Engineer: The target is the flagellar protein FliL from Alteromonadaceae: MLKGFLLVSVAVWLLATPELGHAQDEATRPTYAYVGLEPDIVTNYAGDNSNKLGYVRVTIEMMVADPSKILSIEHHMPLLRATAIEVFGAQPEDKIRSLTGREDIRRLLLQKFKDIMKRETGEDVIENIIFTKYLRQGG

The starting minibinder is: MSKDEEAFEKFLKRILKKYKENKDYDKDDVLYVILQVAQMAKKHPGYYLKIFQKYAKEFIEILKKQ

Backbone model:
Amino acid sequence: MLKGFLLVSVAVWLLATPELGHAQDEATRPTYAYVGLEPDIVTNYAGDNSNKLGYVRVTIEMMVADPSKILSIEHHMPLLRATAIEVFGAQPEDKIRSLTGREDIRRLLLQKFKDIMKRETGEDVIENIIFTKYLRQGG
Amino acid sequence: MSKDEEAFEKFLKRILKKYKENKDYDKDDVLYVILQVAQMAKKHPGYYLKIFQKYAKEFIEILKKQ
């Protein structure tokens, strides 16, 4: 009685399993390393219709596709930092202040980091970035 | 536990240590990190979800202090 239930449960599980092609892609991911872009990015922004100074403080963590690439990231850290300052400084206030805007900025910055590393080293080594601090003050 | 899973756990510990030692963050920061890490855990079956669950209580305690 219980053995039959287990066999049926296994069969149902197998039928519910996604297509094998997708599972194979997931199983072959690289070993990641996590590198912080330090110190925090702090930059002012001026809203389109605001005379008040606002600023944003952001802590960025980078997910790097291979621990052996950490030295390459560190060598280019000043360029990556300058790019982050430029990106945040160019954003309109409403994009800085919204959660949707934060995600848009993250995607934009990630793509710029990928492009920089591909241009400078020939490899796209940055898999993802995460904002672990995102403080807006003023405005 | 693989080297990748050890790196992930070390990353979570580092973030939690920063949040515990530094009060210049807000609730949205912690929630945003939780969501990002949960998405990573979904892509990597096995220990990532268990590792995240191990530290989830600490993330929740940080949220309660806000």

Analyst: All structures and binding effects here are computed, and would take experiments to confirm.

Engineer: The first trial gives the binder aspartate in place of Phe11, tyrosine in place of Asp29 and isoleucine in place of Tyr48. What happens?

Analyst: Phe11 rests against target Tyr34, Glu61 and Ile130, Asp29 pairs with target Arg102, and Tyr48 grazes target Tyr34. Predicted affinity is lower, so the start remains the running best. No reliable pose emerges, perhaps because ring packing and a salt bridge disappear together.

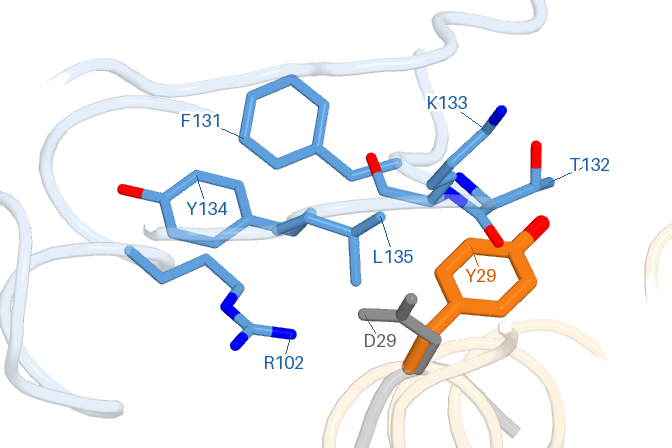
Tyrosine (orange) in place of Asp29 (gray), overlaid on the earlier pose near target Arg102 and Tyr134 (blue). Dashes in these pictures mark polar contacts in a single prediction; the text goes by what most predictions agree on, which may be fewer bonds.

Engineer: What about aspartate in place of Glu9, histidine in place of Gln36 and aspartate in place of Lys57?

Analyst: Only Gln36, on helix 2, steadily touches FliL, at Ile130. This comes out ahead in the prediction and becomes the running best. In a shifted pose, His36 hydrogen-bonds to target Tyr34 and also meets Met63 and Ile130. Its polar ring plausibly fits better, though no swap is tested alone.

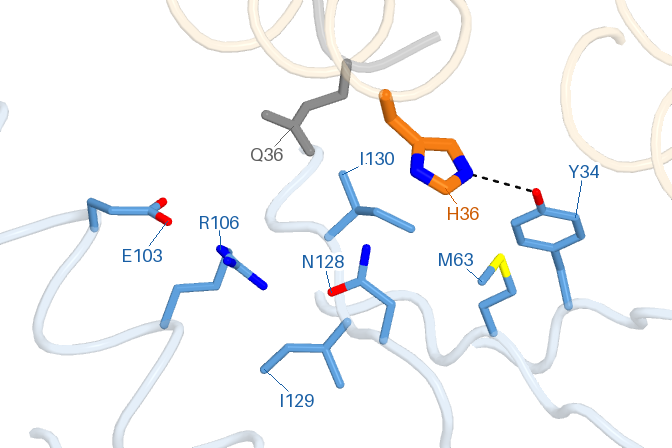
Histidine in place of Gln36, with target Tyr34, Met63 and Ile130.

Engineer: And threonine in place of Tyr19, isoleucine in place of Asp24 and tryptophan in place of Asp26?

Analyst: Tyr19 hydrogen-bonds to target Thr132's backbone. In the binder's loop, Asp24 pairs with target Lys133 and Asp26 brushes target Leu135. The variant is far less likely to bind, by the model. Its placement is uncertain, possibly because those polar links are removed.

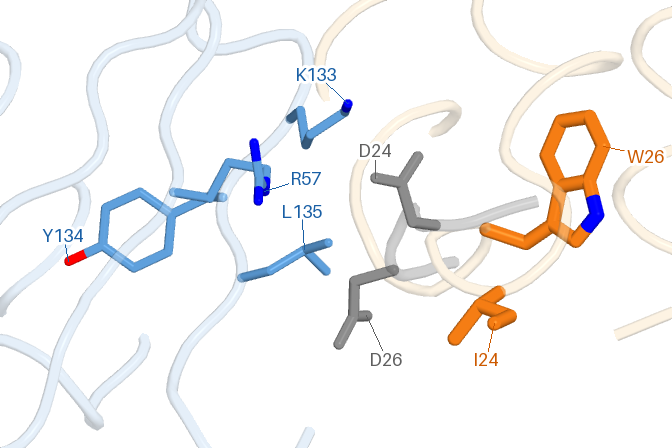
Isoleucine and tryptophan in place of Asp24 and Asp26, overlaid near target Lys133 and Leu135.

Engineer: Glutamine in place of Phe11, phenylalanine in place of Ile15 and aspartate in place of Leu31?

Analyst: The originals lie against target Tyr34, Thr132 and Leu7, respectively. These swaps are expected to hurt badly. There is no dependable pose, but making two hydrophobic contacts polar may be costly.

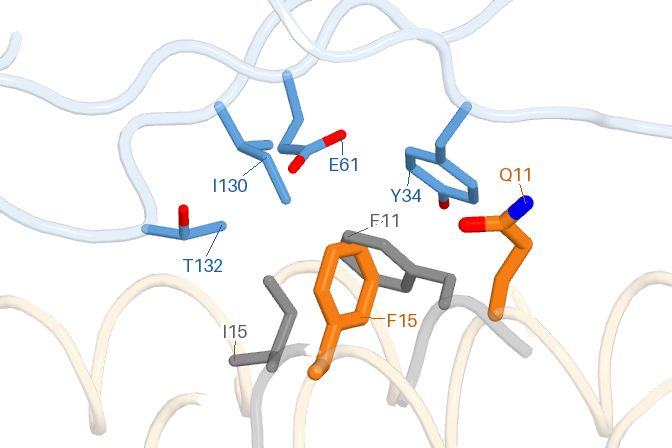
Glutamine and phenylalanine in place of Phe11 and Ile15, with target Tyr34, Glu61 and Thr132.

Engineer: How do methionine in place of Asp4, arginine in place of Lys18 and proline in place of Asp26 fare?

Analyst: On helix 1, Asp4 pairs with target Arg29 and Lys18 with target Glu38, while Asp26 hardly reaches FliL. The result is inferior by the score. Arg18 adds a salt bridge to target Glu61 and Pro26 meets target Leu135, but losing Asp4's salt bridge and backbone hydrogen bond may outweigh both.

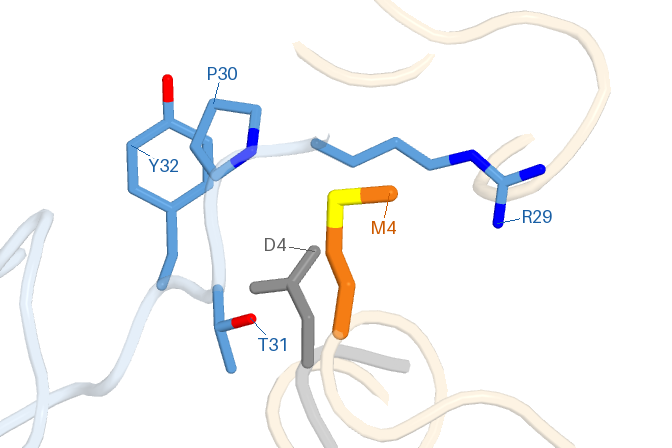
Methionine in place of Asp4, with target Arg29 and Tyr32.

Engineer: Tyrosine in place of Ala7, glutamate in place of Gln39 and tyrosine in place of His44?

Analyst: Ala7 skims the target around Ala33, Gln39 has no stable partner, and loop residue His44 leans on target Arg29. Predicted affinity is higher, making this the running best. Tyr7 covers target Thr31, Tyr32, Ala33 and Pro67, while the other two positions gain no partners. Binder Tyr48 also gains a hydrogen bond to target Arg29. Filling space at position 7 may contribute, but the credit can't be divided.

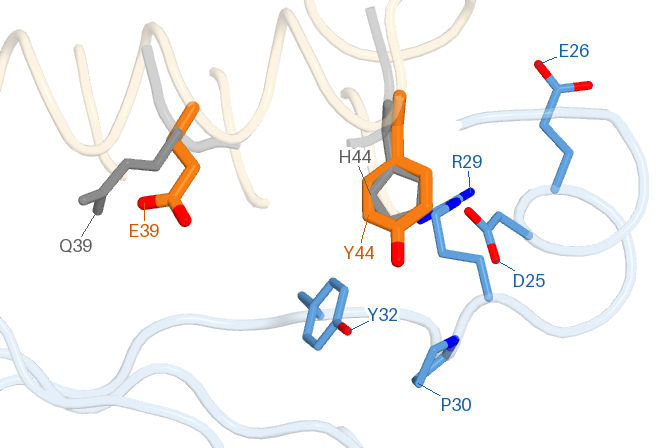
Tyrosine and glutamate in place of His44 and Gln39, with target Glu26 and Arg29.

Engineer: What of glutamate in place of Asp29, with phenylalanine in place of both Tyr32 and Met40?

Analyst: On helix 2, Asp29 and Tyr32 contact target Arg102, and Met40 touches target Tyr32 and Met63. The prediction is about level, so the running best stays. Glu29 pairs with target Lys133 instead, and both new rings make broader contact, perhaps offsetting Asp29's lost bonds.

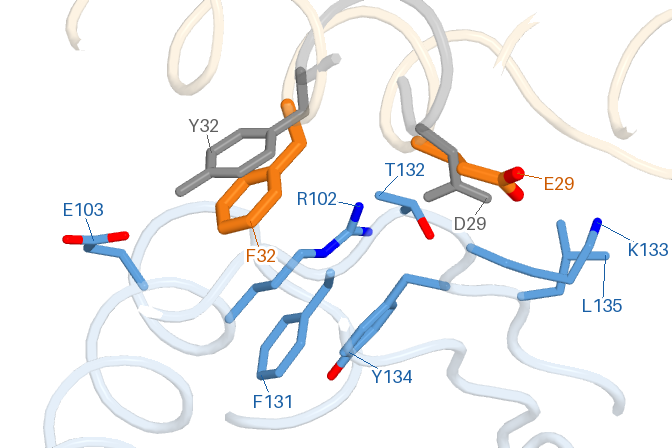
Glutamate and phenylalanine in place of Asp29 and Tyr32, with target Arg102 and Lys133.

Engineer: Phenylalanine in place of Leu31 and glutamine in place of Ala38?

Analyst: Both face FliL's hydrophobic N-terminal helix, Leu31 at target Leu7 and Val8, Ala38 at target Leu15. This comes out behind in the prediction. The binder shifts, Gln38 meets target Trp13, and Phe31 finds no lasting contact. The larger side chains may fit poorly there.

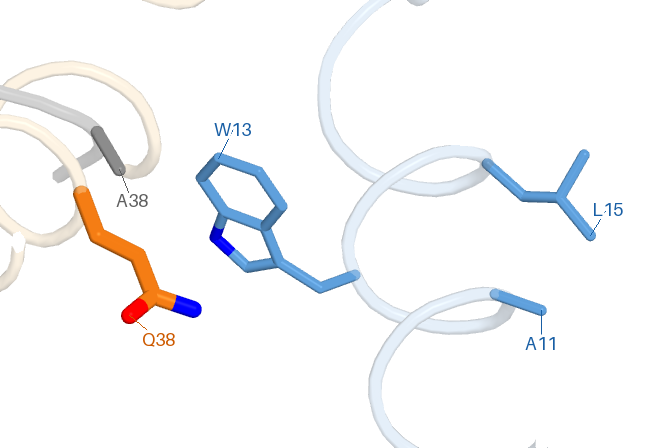
Glutamine in place of Ala38, with target Trp13 and Leu15.

Engineer: Methionine in place of Tyr32, histidine in place of Ile34 and proline in place of Phe52?

Analyst: Binder Tyr32 lies along target Arg102, Ile34 grazes target Ala11, and Phe52 meets target Leu15. Predicted affinity is much lower. No trustworthy pose is available to explain it, though proline could disrupt helix 3.

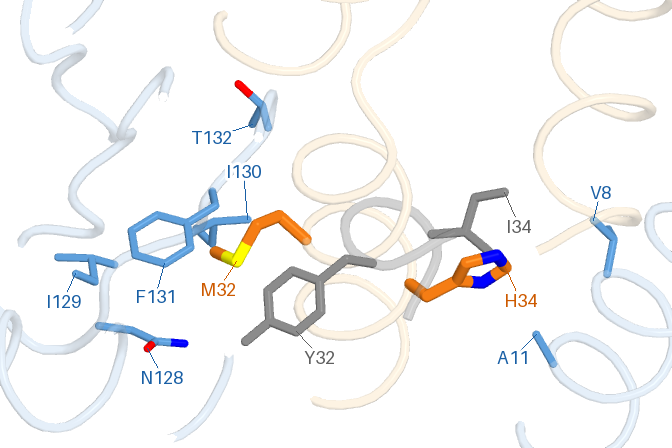
Methionine and histidine in place of Tyr32 and Ile34, overlaid near target Ala11 and Ile130.

Engineer: How about tyrosine in place of Lys18 and tryptophan in place of Asp29?

Analyst: The originals form salt bridges with target Glu38 and Arg102, respectively. The variant is far inferior by the score. Tyr18 reaches target Thr59 and Thr132, and Trp29 meets target Arg102 and Phe131, but added bulk apparently cannot replace the paired charges.

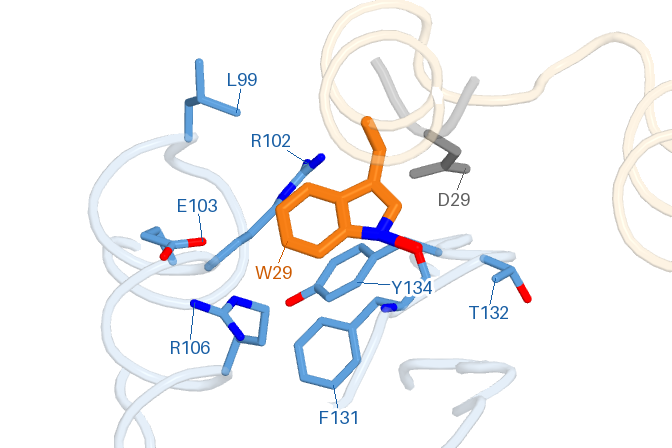
Tryptophan in place of Asp29, with target Arg102 and Phe131.

Engineer: Tryptophan in place of Tyr32, serine in place of Tyr44 and phenylalanine in place of Tyr48?

Analyst: Binder Tyr32 touches target Arg102, while Tyr44 and Tyr48 engage target Arg29. The combination is expected to hurt. Trp32 and Ser44 keep those partners, but Phe48 lacks the hydrogen-bonding hydroxyl, and Asp29 loses its salt bridge as the binder shifts. Either loss could matter.

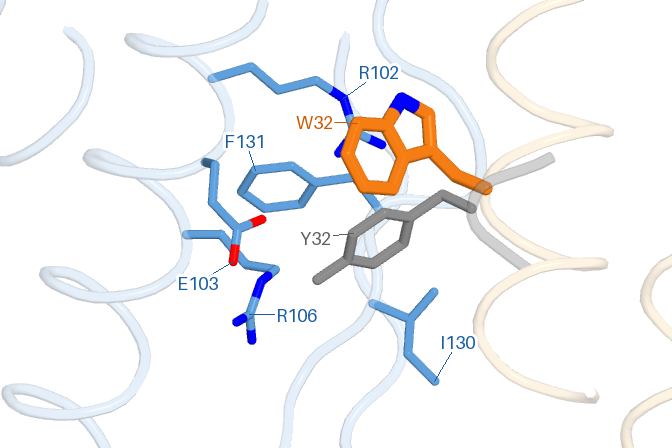
Tryptophan in place of Tyr32, with target Arg102 and Glu103.

Engineer: And tryptophan in place of Asp4 with glutamine in place of Tyr25?

Analyst: Asp4 pairs with target Arg29, and loop residue Tyr25 brushes target Leu135. This is less likely to bind, by the model. Gln25 hydrogen-bonds to target Thr132's backbone, while Trp4 stays against target Arg29 without the salt bridge, again suggesting that charge matters here.

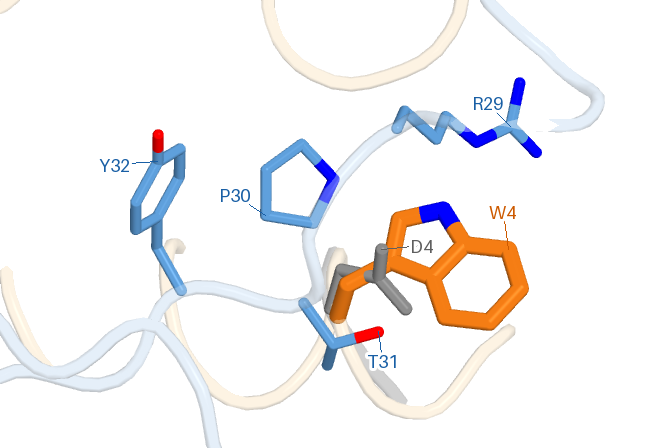
Tryptophan in place of Asp4, with target Arg29 and Thr31.

Engineer: Alanine in place of Val37 and glutamate in place of Lys64?

Analyst: Neither original, on helices 2 and 3, consistently touches FliL. The pair is superior by the score and joins the running best. The new residues have no steady partners either, and some packing against target Leu7 and Leu15 disappears, so contacts don't explain the gain.

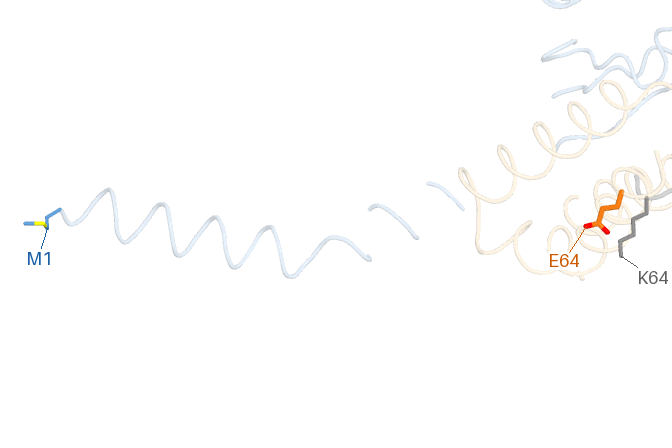
Glutamate in place of Lys64, with target Met1.

Engineer: Asparagine in place of Arg14, with isoleucine in place of both Tyr44 and Tyr48?

Analyst: Arg14 pairs with target Glu61, and both tyrosines contact target Arg29. This falls far behind in the prediction. The pose moves, leaving Asn14 unpartnered, Ile44 scarcely in contact and Ile48 against target Leu14. Loosening two polar sites together is a plausible cause.

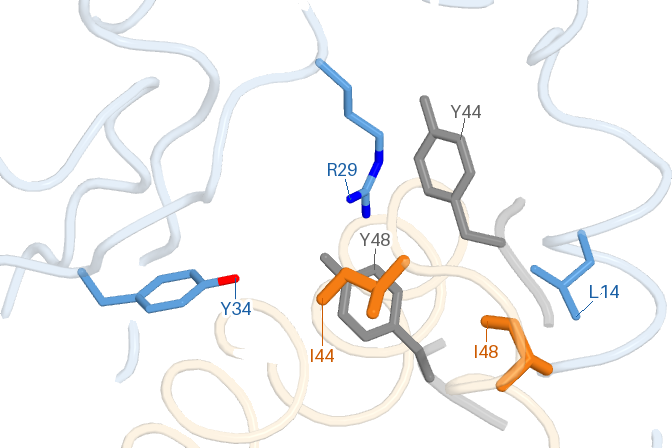
Isoleucine in place of Tyr44 and Tyr48, overlaid near target Leu14 and Arg29.

Engineer: Serine in place of Tyr25 and alanine in place of Pro45?

Analyst: They only skim target Leu135 and Glu26, respectively. Predicted affinity is far lower. Neither replacement holds a contact, and binder Tyr32 and His36 lose target Arg102 and Met63, respectively. The originals may support the binder's shape.

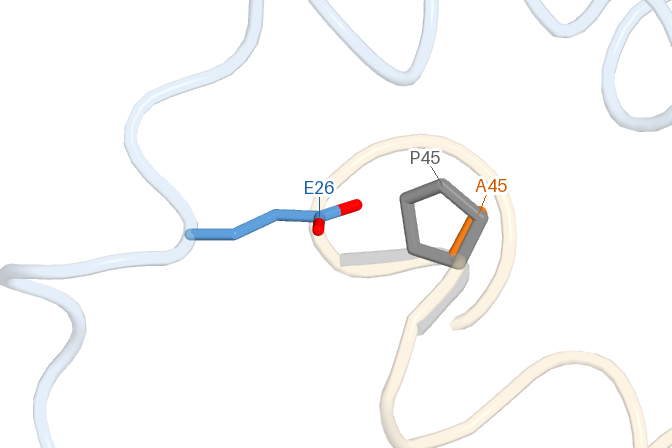
Alanine in place of Pro45, overlaid near target Glu26.

Engineer: Lysine in place of Glu6, threonine in place of Asp26 and leucine in place of Ala56?

Analyst: Glu6 and Ala56 lack steady target partners, and Asp26 grazes target Tyr134 and Leu135. These swaps are expected to help and are kept. Lys6 and Thr26 contact little or nothing, but Leu56 reaches target Leu7, while binder Phe52 and Ile60 gain target Val10 and Lys3. Closer packing of helix 3 against FliL may explain the joint effect.

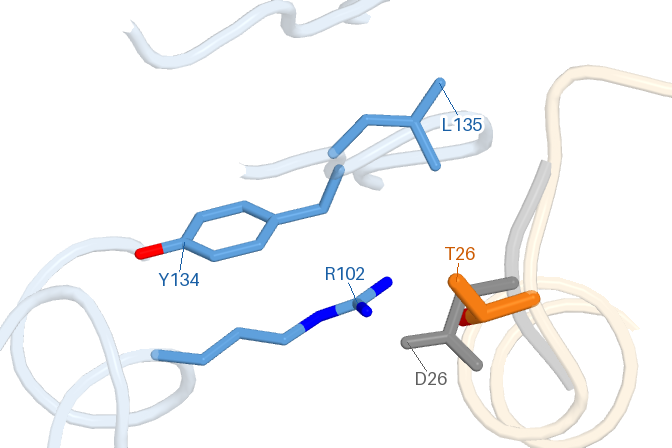
Threonine in place of Asp26, overlaid near target Arg102, Tyr134 and Leu135.

Engineer: Which design is best overall?

Analyst: That last one, far ahead of the start in the prediction and with a confidently modelled interface: MSKDEKYFDKFLKRILKKYKENKDYTKDDVLYVILHAAEMAKKYPGYYLKIFQKYLDEFIEILEKQ

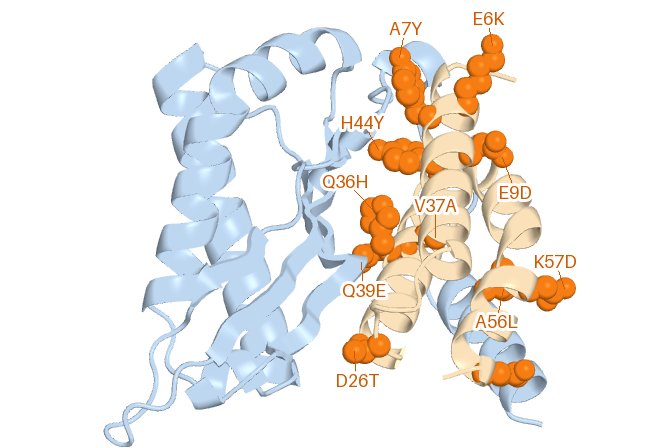
The final complex, with FliL pale blue, the binder pale orange and side chains changed from the start as orange spheres.

Engineer: What does FliL want from a binder?

Analyst: The predictions favor matched charges: aspartates at binder positions 4 and 29 for target Arg29 and Arg102, and basic residues at 14 and 18 for target Glu61 and Glu38. Over FliL's strands, they favor rings at 7, 11 and 36, isoleucine at 15 and a hydrogen-bonding tyrosine at 19. Hydrophobic residues at 52, 56 and 60 suit its N-terminal helix, and tyrosine at 44 suits target Arg29.

Since swaps come in groups, each preference is an inference. The predictions argue against trading salt bridges for bulk, making hydrophobic contacts polar, putting proline inside a helix, or assuming that lightly contacting binder residues such as Tyr25, Pro45 and Tyr48 are free to change.